Side-chain replacements in a minibinder against an SRPBCC family protein

The starting design was a 66-residue minibinder of four helices, modelled against a helical stretch of an SRPBCC family protein from Chloroflexota.

Target sequence: MPRLSLTSLIPGAPKEVFQYVTKFPVSGNPALAILEDTYGKVIESTGNIYIFHDKQHDYITWECQFDAPHKRTMKALNSSWSDRTDTFIKAGANTLWTIDWQSKATGLAVYTQWMAFHIKVKREAYRNIIDPVVSHFRDTNK

Starting binder sequence: MLTKKEVKKDVKEFKKEHPKISKQLVKLIKKDKKTLDELIKEAAKLGPEFVKEFLEYLEEIAKAED

A model of the two together, with the target as the first chain:
């Protein structure tokens, strides 16, 4: 199974990093408008589990579980899109933030997906996801 | 936009971390044109711009195995 795991040290506590990354509150109830702006249309929710139609590709249905402040799991229910898990582990005053993607690819797509993970996805994840978060917390902790 | 230096670095790391997958991929792209075309079709599902990048990486990974 094709996989990619990226770990970064973020200068901030897990509670703050989790809320910034996921837009899901550690305490209180999430604002529906914020979740829909972040993830897409909420189809249903039960406790900390939410079903979304993806904001950009509404044919993708996500099952998201928010175990604040330590974990978010995103499972693609009705597509071949990769599953994603974010973990937030306390490291002194900092957070070790790990992003794990696991592909459902089979056949020849396995080889394409392995290469895509370790080339395209890895580079884009740093540029568009990880580096902005690092910069945000670095600036606020100076 | 990818540079040759970035492509070489990415391929080197990929081969180090996933040597069995790398070797099998080289075998598949050299097997016949139909297999290569199917790999390119799968890459296109990840985005049309990825196809160009995928081809650059295939060239580099095949070169390193020769």
């Amino acid at each position: 199974m094709p996989r990619l795991s990226l770990t970064s040290l973020i200068p901030g506590a897990p509670k703050e990093v989790f809320q910034y990354v996921t837009k899901f509150p550690v305490s209180g109830n999430p604002a529906l408008a914020i979740l829909e702006d972040t993830y897409g249309k909420v189809i249903e929710s039960t406790g900390n589990i939410y079903i979304f139609h993806d904001k950009q590709h509404d044919y993708i249905t996500w099952e998201c579980q928010f175990d604040a402040p330590h974990k978010r799991t995103m499972k693609a229910l009705n597509s071949s899109w990769s599953d994603r898990t974010d973990t937030f582990i306390k490291a002194g005053a900092n957070t070790l933030w790990t992003i794990d993607w696991q592909s459902k690819a089979t056949g020849l797509a396995v080889y394409t997906q392995w290469m895509a993970f370790h080339i395209k996805v890895k580079r884009e994840a740093y540029r568009n996801i990880i580096d902005p978060v690092v910069s945000h917390f670095r600036d606020t902790n100076k | 936009m990818l540079t040759k230096k970035e492509v070489k670095k990415d391929v080197k790391e990929f081969k180090k971390e996933h040597p069995k997958i790398s070797k099998q991929l080289v075998k598949l792209i050299k097997k016949d044109k139909k297999t290569l075309d199917e790999l390119i079709k799968e890459a296109a599902k990840l985005g049309p711009e990825f196809v160009k990048e995928f081809l650059e990486y295939l060239e580099e990974i095949a070169k390193a195995e020769d």

All structures and binding outcomes here were computed, and none was tested by experiment.

Binder Phe14, in helix 1, lay against target Trp114, Met115 and His118. Helix 2 covered target Tyr111, helix 3 met Leu108, Ala109 and Thr112, and helix 4 gathered hydrophobic side chains around Met115 and Ile119. At the edge, binder Asp10 formed a salt bridge with target Arg123. Below, residues numbered up to 66 belong to the binder and higher numbers to the target. Each round made replacements in the best design so far, called the parent.

In round 1, predicted binding by the Phe14Ile/Glu53Tyr variant trailed that of the parent. Isoleucine still reached Trp114 and His118 but lost Met115, while Tyr53 only grazed Ile119 and Arg123. The shorter, branched side chain probably covered less of this patch than the ring had.

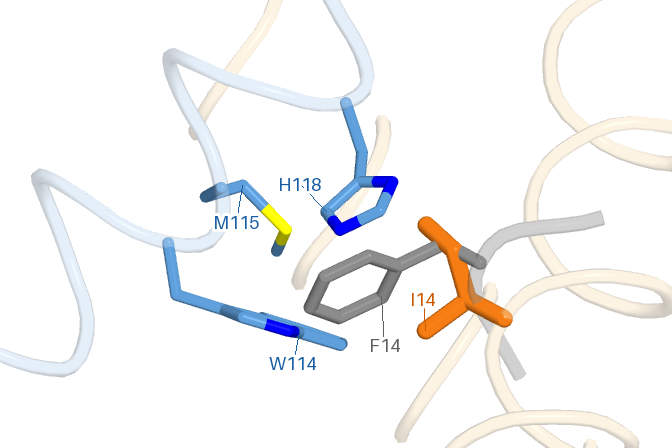
Phe14Ile beside target Trp114, Met115 and His118, with the old side chain gray, the new one orange and target residues blue. Each close-up shows one of several predicted models, with close polar atoms joined by dashes; the text goes by what most predictions agree on, which may be fewer bonds.

Carrying Leu39Thr/Phe54Ile/Tyr57Gln, the round 2 binder was predicted to bind far worse than the parent. It could not be placed reliably, so its contacts were unknown. Leu39 had rested on Leu108, Phe54 on Thr112 and Met115, and Tyr57 on Met115 and Ile119. Putting polar groups at two of these hydrophobic contacts may have been costly.

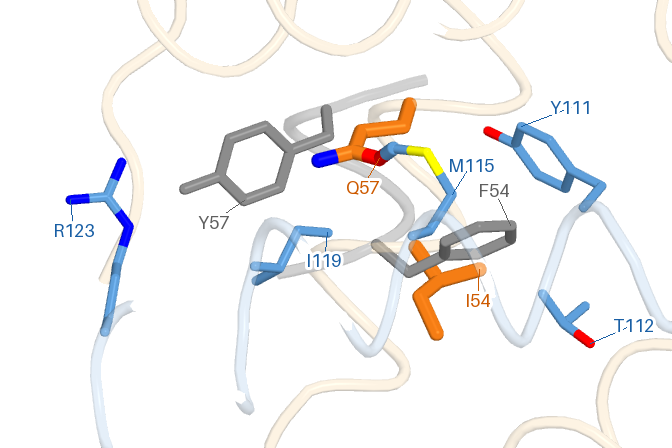
Tyr57Gln and Phe54Ile near target Thr112, Met115 and Ile119.

Round 3 tested Ile21Gly/Glu42Ser, and the binder came out likely looser than the parent. Ser42 stayed against Ala109 and Thr112 and added a hydrogen bond to the latter. Ile21 had covered Tyr111 and Trp114, whereas glycine merely brushed Trp114, and Leu25 and Leu28 lost contacts too. Glycine offers no side chain and destabilizes helices, making it the likelier cause.

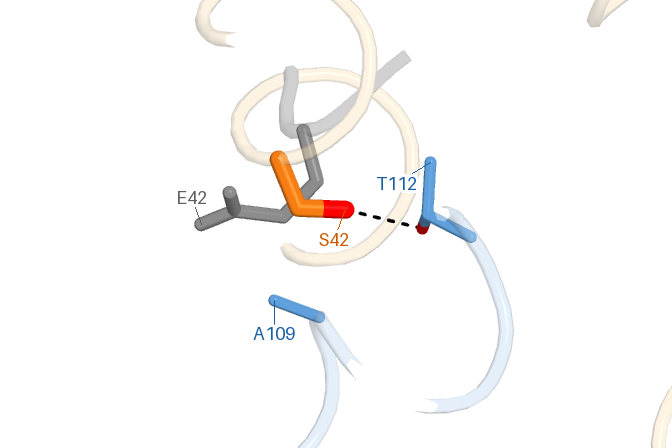
Glu42Ser beside target Ala109 and Thr112.

With Thr35Trp/Glu38Ile/Leu39Ile in round 4, predicted binding got much worse. All three positions lay in helix 3 near Leu108, and no dependable model of the complex emerged. A bulky tryptophan and two beta-branched residues may have crowded this corner, although their effects could not be separated.

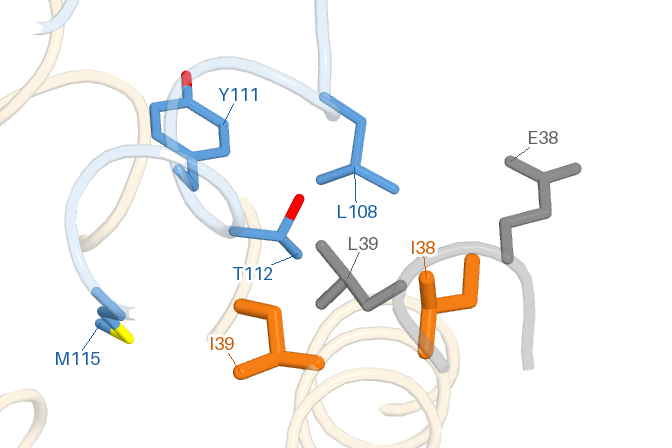
Leu39Ile and Glu38Ile near target Leu108, Tyr111 and Thr112.

Round 5 set Thr35Asn/Leu46Phe/Tyr57Phe against the parent, and its predicted binding proved superior. Leu46 had hardly reached the target, but phenylalanine settled onto Thr112, Ala116 and Lys120, whose long carbon chain can support a ring. Asn35 came into closer contact with Leu108, and Phe57 held Met115 and Ile119 without the hydroxyl. Hydrogen bonds also appeared from Gln24 to Tyr111 and between Asp10 and His118, the latter involving backbone. Fuller packing plausibly helped, and the variant became the parent.

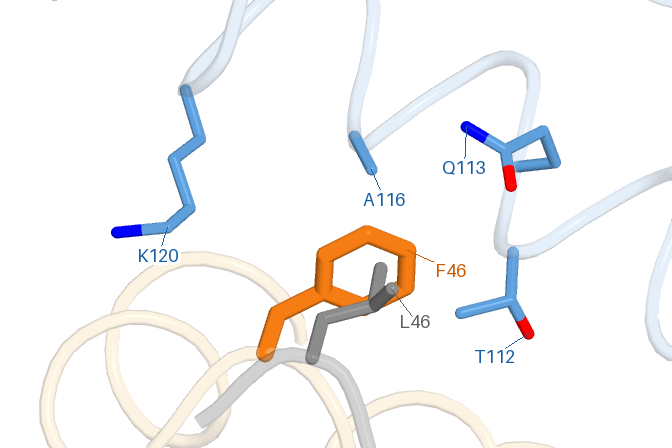
Leu46Phe beside target Thr112, Gln113, Ala116 and Lys120.

When Glu42Asp/Phe46Val was introduced in round 6, the modelled complex was far weaker. Asp42 hydrogen-bonded to Thr112 but no longer reached Ala109, and Val46 kept only Lys120. Leu28 and Leu39 also left Leu108. Shortening both side chains seemed to disturb the seating of helix 3, which the new hydrogen bond did not offset.

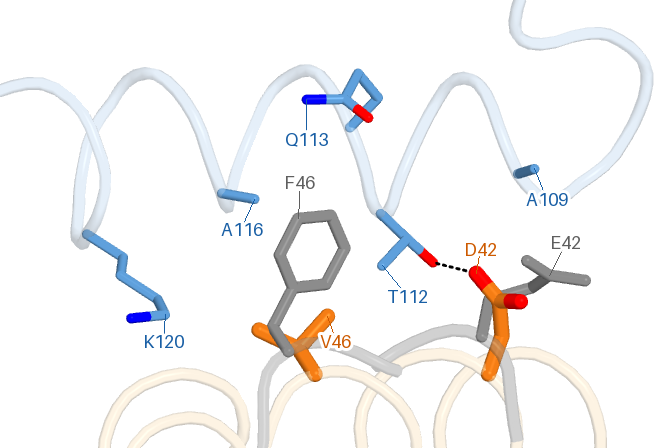
Phe46Val and Glu42Asp near target Ala109, Thr112, Ala116 and Lys120.

In round 7, computed binding by Phe14Leu/Ile21Phe/Phe46Val fell below the parent's. Leu14 retained only His118, and Val46 lost Thr112. Phe21 extended to Met115 and Glu13 gained a salt bridge with Lys122, but both hydrogen bonds acquired in round 5 disappeared. Giving up the rings at 14 and 46 may have outweighed the gains.

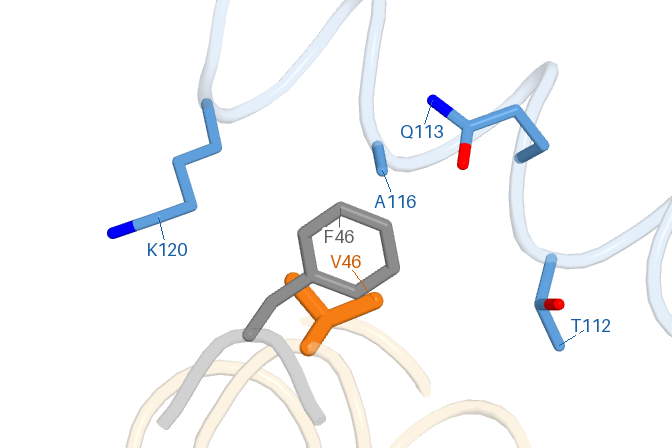
Phe46Val near target Thr112, Ala116 and Lys120.

The round 8 binder, carrying Gln24Phe/Leu39Ser/Phe57Trp, was expected to bind much worse than the parent. Its position on the target was unresolved. Phenylalanine could not reproduce the hydrogen bond from Gln24 to Tyr111, serine offered Leu108 little nonpolar surface, and tryptophan may have been too large beside Met115 and Ile119.

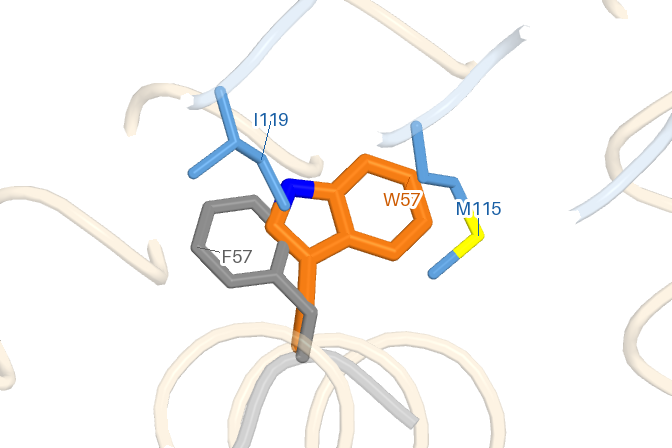
Phe57Trp beside target Met115 and Ile119.

Round 9 brought Leu2Ile/Leu25Glu/Phe50Tyr and a binder likely far looser than the parent. Again there was no trustworthy placement. Leu2 had touched Arg123 and Leu25 had lain on Tyr111, while Phe50 had nestled among Met115, Ala116, Ile119 and Lys120. Burying a carboxylate or hydroxyl without a partner is expensive, which could have mattered at 25 or 50.

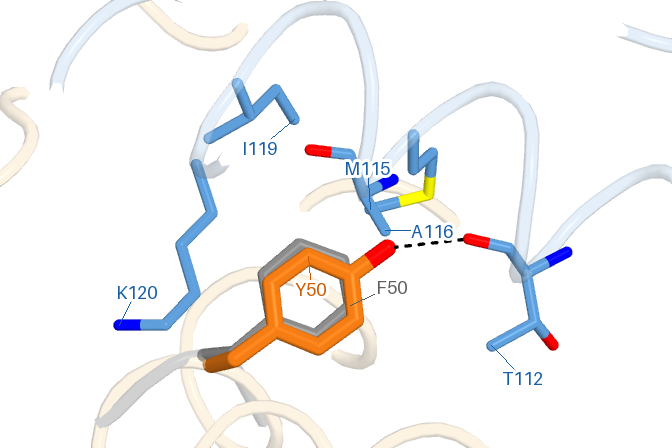
Phe50Tyr among target Met115, Ala116, Ile119 and Lys120.

As for Glu38Lys/Phe54Ile in round 10, predicted binding got better. Lys38 leaned on Leu108 as glutamate had, and Ile54 kept Met115 while releasing Thr112. Elsewhere, Leu25 regained Met115, a backbone hydrogen bond linked Phe14 and His118, and Asn35 left Leu108. The smaller residue at 54 may have let its neighbors settle, but the contacts did not reveal which replacement helped. Both were carried forward.

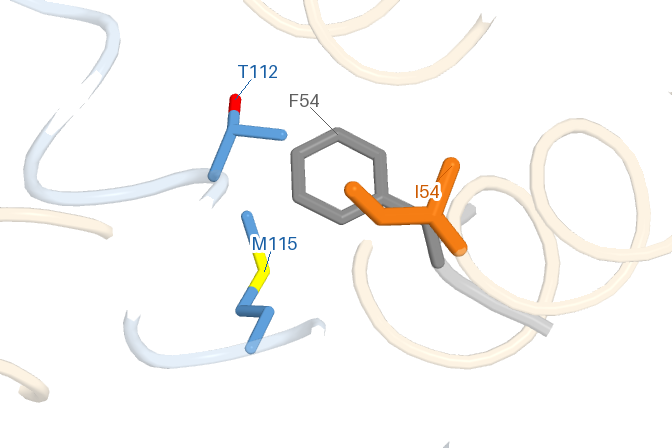
Phe54Ile beside target Thr112 and Met115.

Compared with this new parent, Phe14His/His18Trp/Glu42Leu in round 11 was far inferior in predicted binding. No credible arrangement of the complex was found. Histidine put a smaller, polar ring where Phe14 had spanned Trp114, Met115 and His118. Tryptophan added bulk in the loop beside Trp114, and leucine brought branching close to Ala109 and Thr112. Any of these might have spoiled the fit.

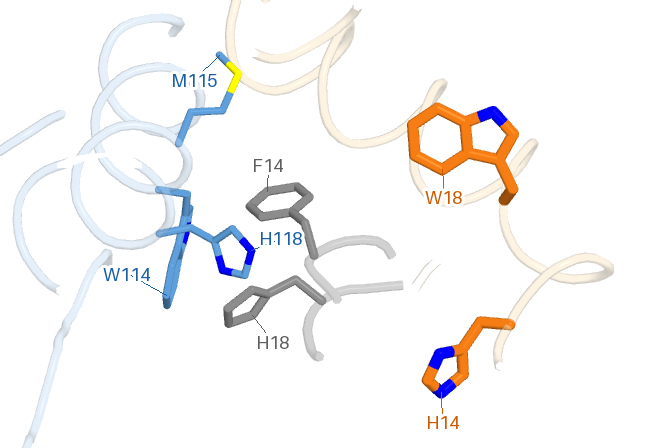
Phe14His and His18Trp near target Trp114, Met115 and His118, with the variant laid onto the parent's pose.

Once Glu42Ile/Phe50Tyr/Phe57Ile was introduced in round 12, the predicted complex was much weaker. This variant also lacked a reliable pose. It placed a branched residue against Ala109 and Thr112 and removed the ring that had covered Met115 and Ile119 from position 57. Tyr50 had now accompanied two large losses, suggesting, without proving, that its hydroxyl was unwelcome.

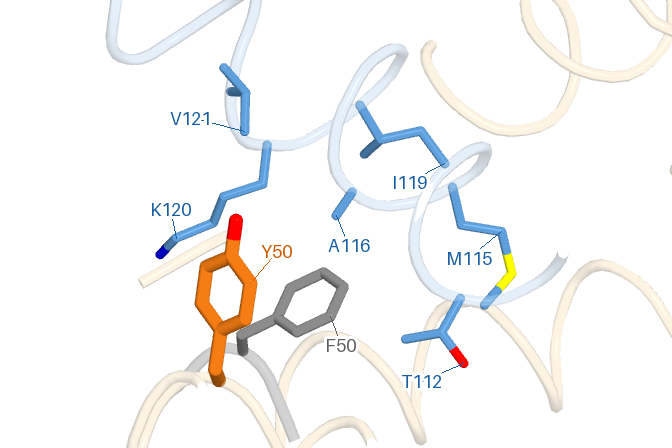
Phe50Tyr near target Met115, Ala116, Ile119 and Lys120.

In round 13, predicted binding by Leu25Ala/Glu42Ala resembled that of the parent. Ala25 only skimmed Tyr111 and Met115, but Ala42 preserved the contacts with Ala109 and Thr112, so a methyl group seemed sufficient there. Lys45 gained a hydrogen bond to the backbone of Ser80, in a target loop, while Phe14 lost its bond with His118. Gains and losses may have cancelled, and the parent stayed.

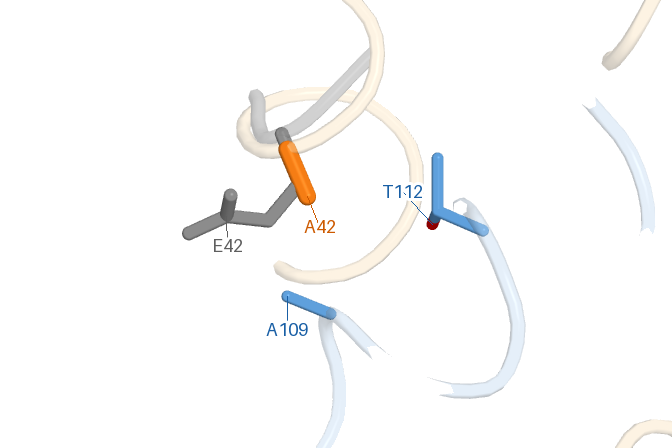
Glu42Ala beside target Ala109 and Thr112.

Bearing Glu17Asn/Leu28Ser/Ile54Phe, the round 14 binder was predicted to bind worse than the parent. Asn17 gave up a marginal contact with His118 and Lys122, and Phe54 recovered Thr112. Ser28 scarcely reached Leu108 and Tyr111, which leucine had covered, and the hydrogen bonds at Phe14, Gln24 and Leu39 vanished. Exposing that hydrophobic pair was a plausible cause.

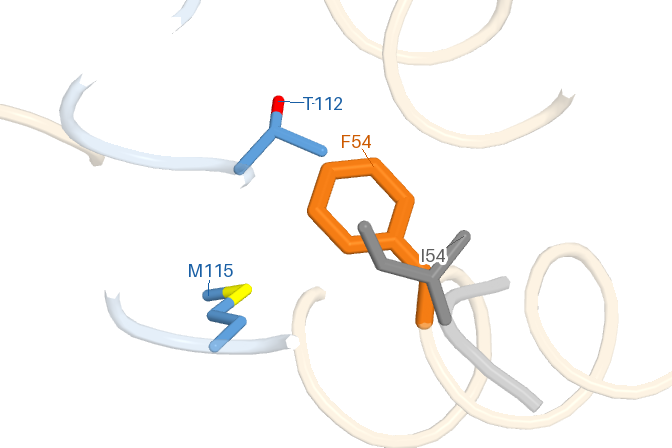
Ile54Phe beside target Thr112 and Met115.

Round 15, with Gln24Glu/Leu39Ile/Glu42Ala, gave a binder likely tighter than the parent. Glu24 kept the hydrogen bond to Tyr111, and a carboxylate is a good acceptor for a phenolic hydroxyl. Ile39 left Leu108 but maintained a backbone hydrogen bond with Thr112, while Asn35 returned to Leu108 and Ile54 reached Thr112. Ala42 again came with the bond from Lys45 to Ser80, hinting that a small residue let helix 3 sit closer. The three replacements passed together into the new parent.

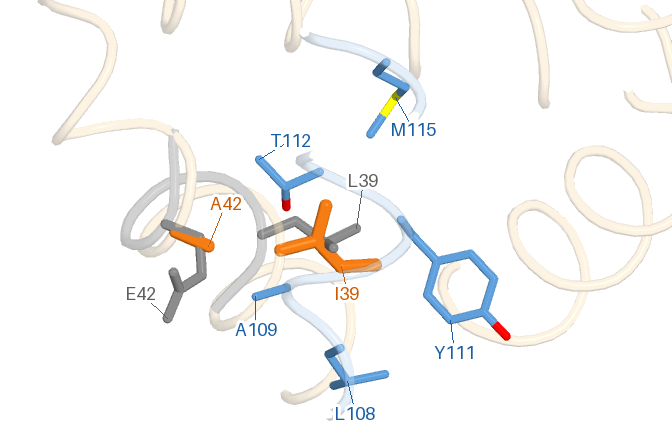
Leu39Ile and Glu42Ala near target Leu108, Ala109, Tyr111 and Thr112.

Under Leu25Ala/Lys33Pro/Ile54Phe in round 16, predicted binding stayed about where it was. Ala25 kept Tyr111 but lost Met115, which Ile61 now touched. Position 33 made no lasting target contact as lysine or proline, and Phe54 met Thr112 and Met115 just as isoleucine had. The interface appeared to tolerate these changes, and the parent was retained.

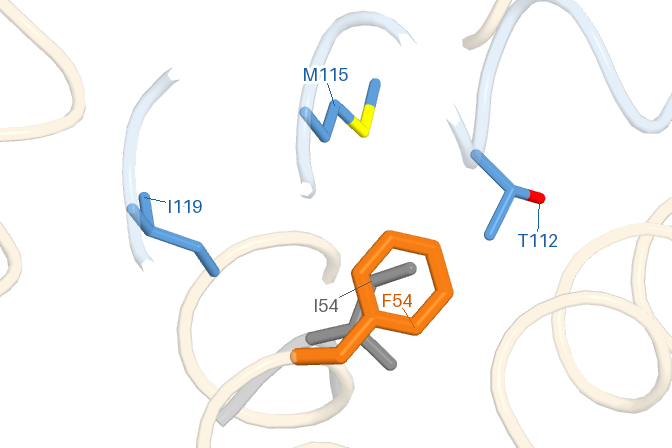
Ile54Phe near target Thr112, Met115 and Ile119.

Round 17 weighed Ile21Phe/Ala42Glu/Ile54Phe against the parent and found its computed binding inferior. Phe21 added Met115 to Tyr111 and Trp114, while positions 42 and 54 kept their partners. However, Lys45 lost Ser80 and Glu53 lost Ile119. Since Phe54 had been tolerated in round 16, extra bulk at 21 or 42 seemed the likelier burden.

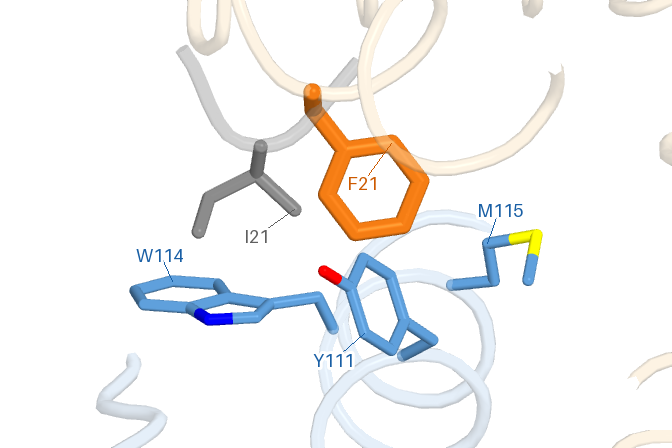
Ile21Phe beside target Tyr111, Trp114 and Met115.

When Ile21Phe/Ala42Lys/Glu53Met was introduced in round 18, the complex was predicted to be far weaker. Phe21 and Lys42 kept their predecessors' partners, but Met53 barely reached Ile119. Glu24 stopped packing against Tyr111, and the bond from Lys45 to Ser80 again disappeared alongside a long residue at 42. These modest changes did not fully explain so large a drop.

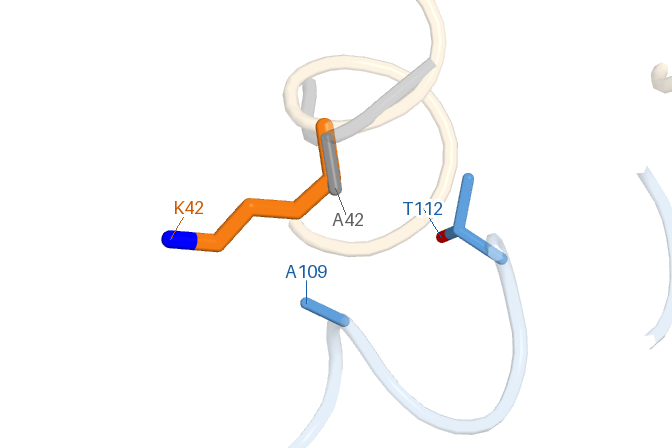
Ala42Lys beside target Ala109 and Thr112.

The best design overall was the round 15 variant, Gln24Glu/Thr35Asn/Glu38Lys/Leu39Ile/Glu42Ala/Leu46Phe/Phe54Ile/Tyr57Phe relative to the start. Its interface was modelled with confidence, and its predicted binding was far better than that of the starting design.

Final binder sequence: MLTKKEVKKDVKEFKKEHPKISKELVKLIKKDKKNLDKIIKAAAKFGPEFVKEILEFLEEIAKAED

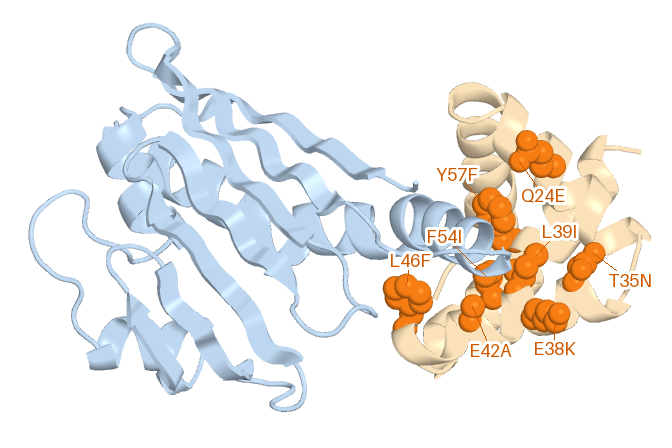
The whole final complex, with the target pale blue, the binder pale orange and side chains that differ from the start as orange spheres.

Because replacements always came in groups, the lessons for single positions remained inferences. The predictions favored hydrophobic cover along the target helix, centered on Met115. That meant phenylalanine at binder position 14 against Trp114, Met115 and His118, at 46 against Ala116 and Lys120, and at 50 and 57 around Met115 and Ile119. Medium aliphatic residues suited 21 and 28, over Tyr111 and its neighbors, and 54 and 58, beside Met115, though 54 also accepted phenylalanine and nearby 25 accepted alanine.

Around that core, the predictions favored alanine at 42 facing Ala109 and Thr112, leucine or isoleucine at 39, and hydrogen-bonding partners for Tyr111 at 24 and the Ser80 backbone at 45. Asn35 and Lys38 served beside Leu108. The changes to avoid, judged by the variants predicted to bind worse, were replacing the four core phenylalanines, even with tyrosine at 50, putting glycine or phenylalanine at 21, adding bulk at 42, and introducing polar or charged side chains at 25, 28 or 39.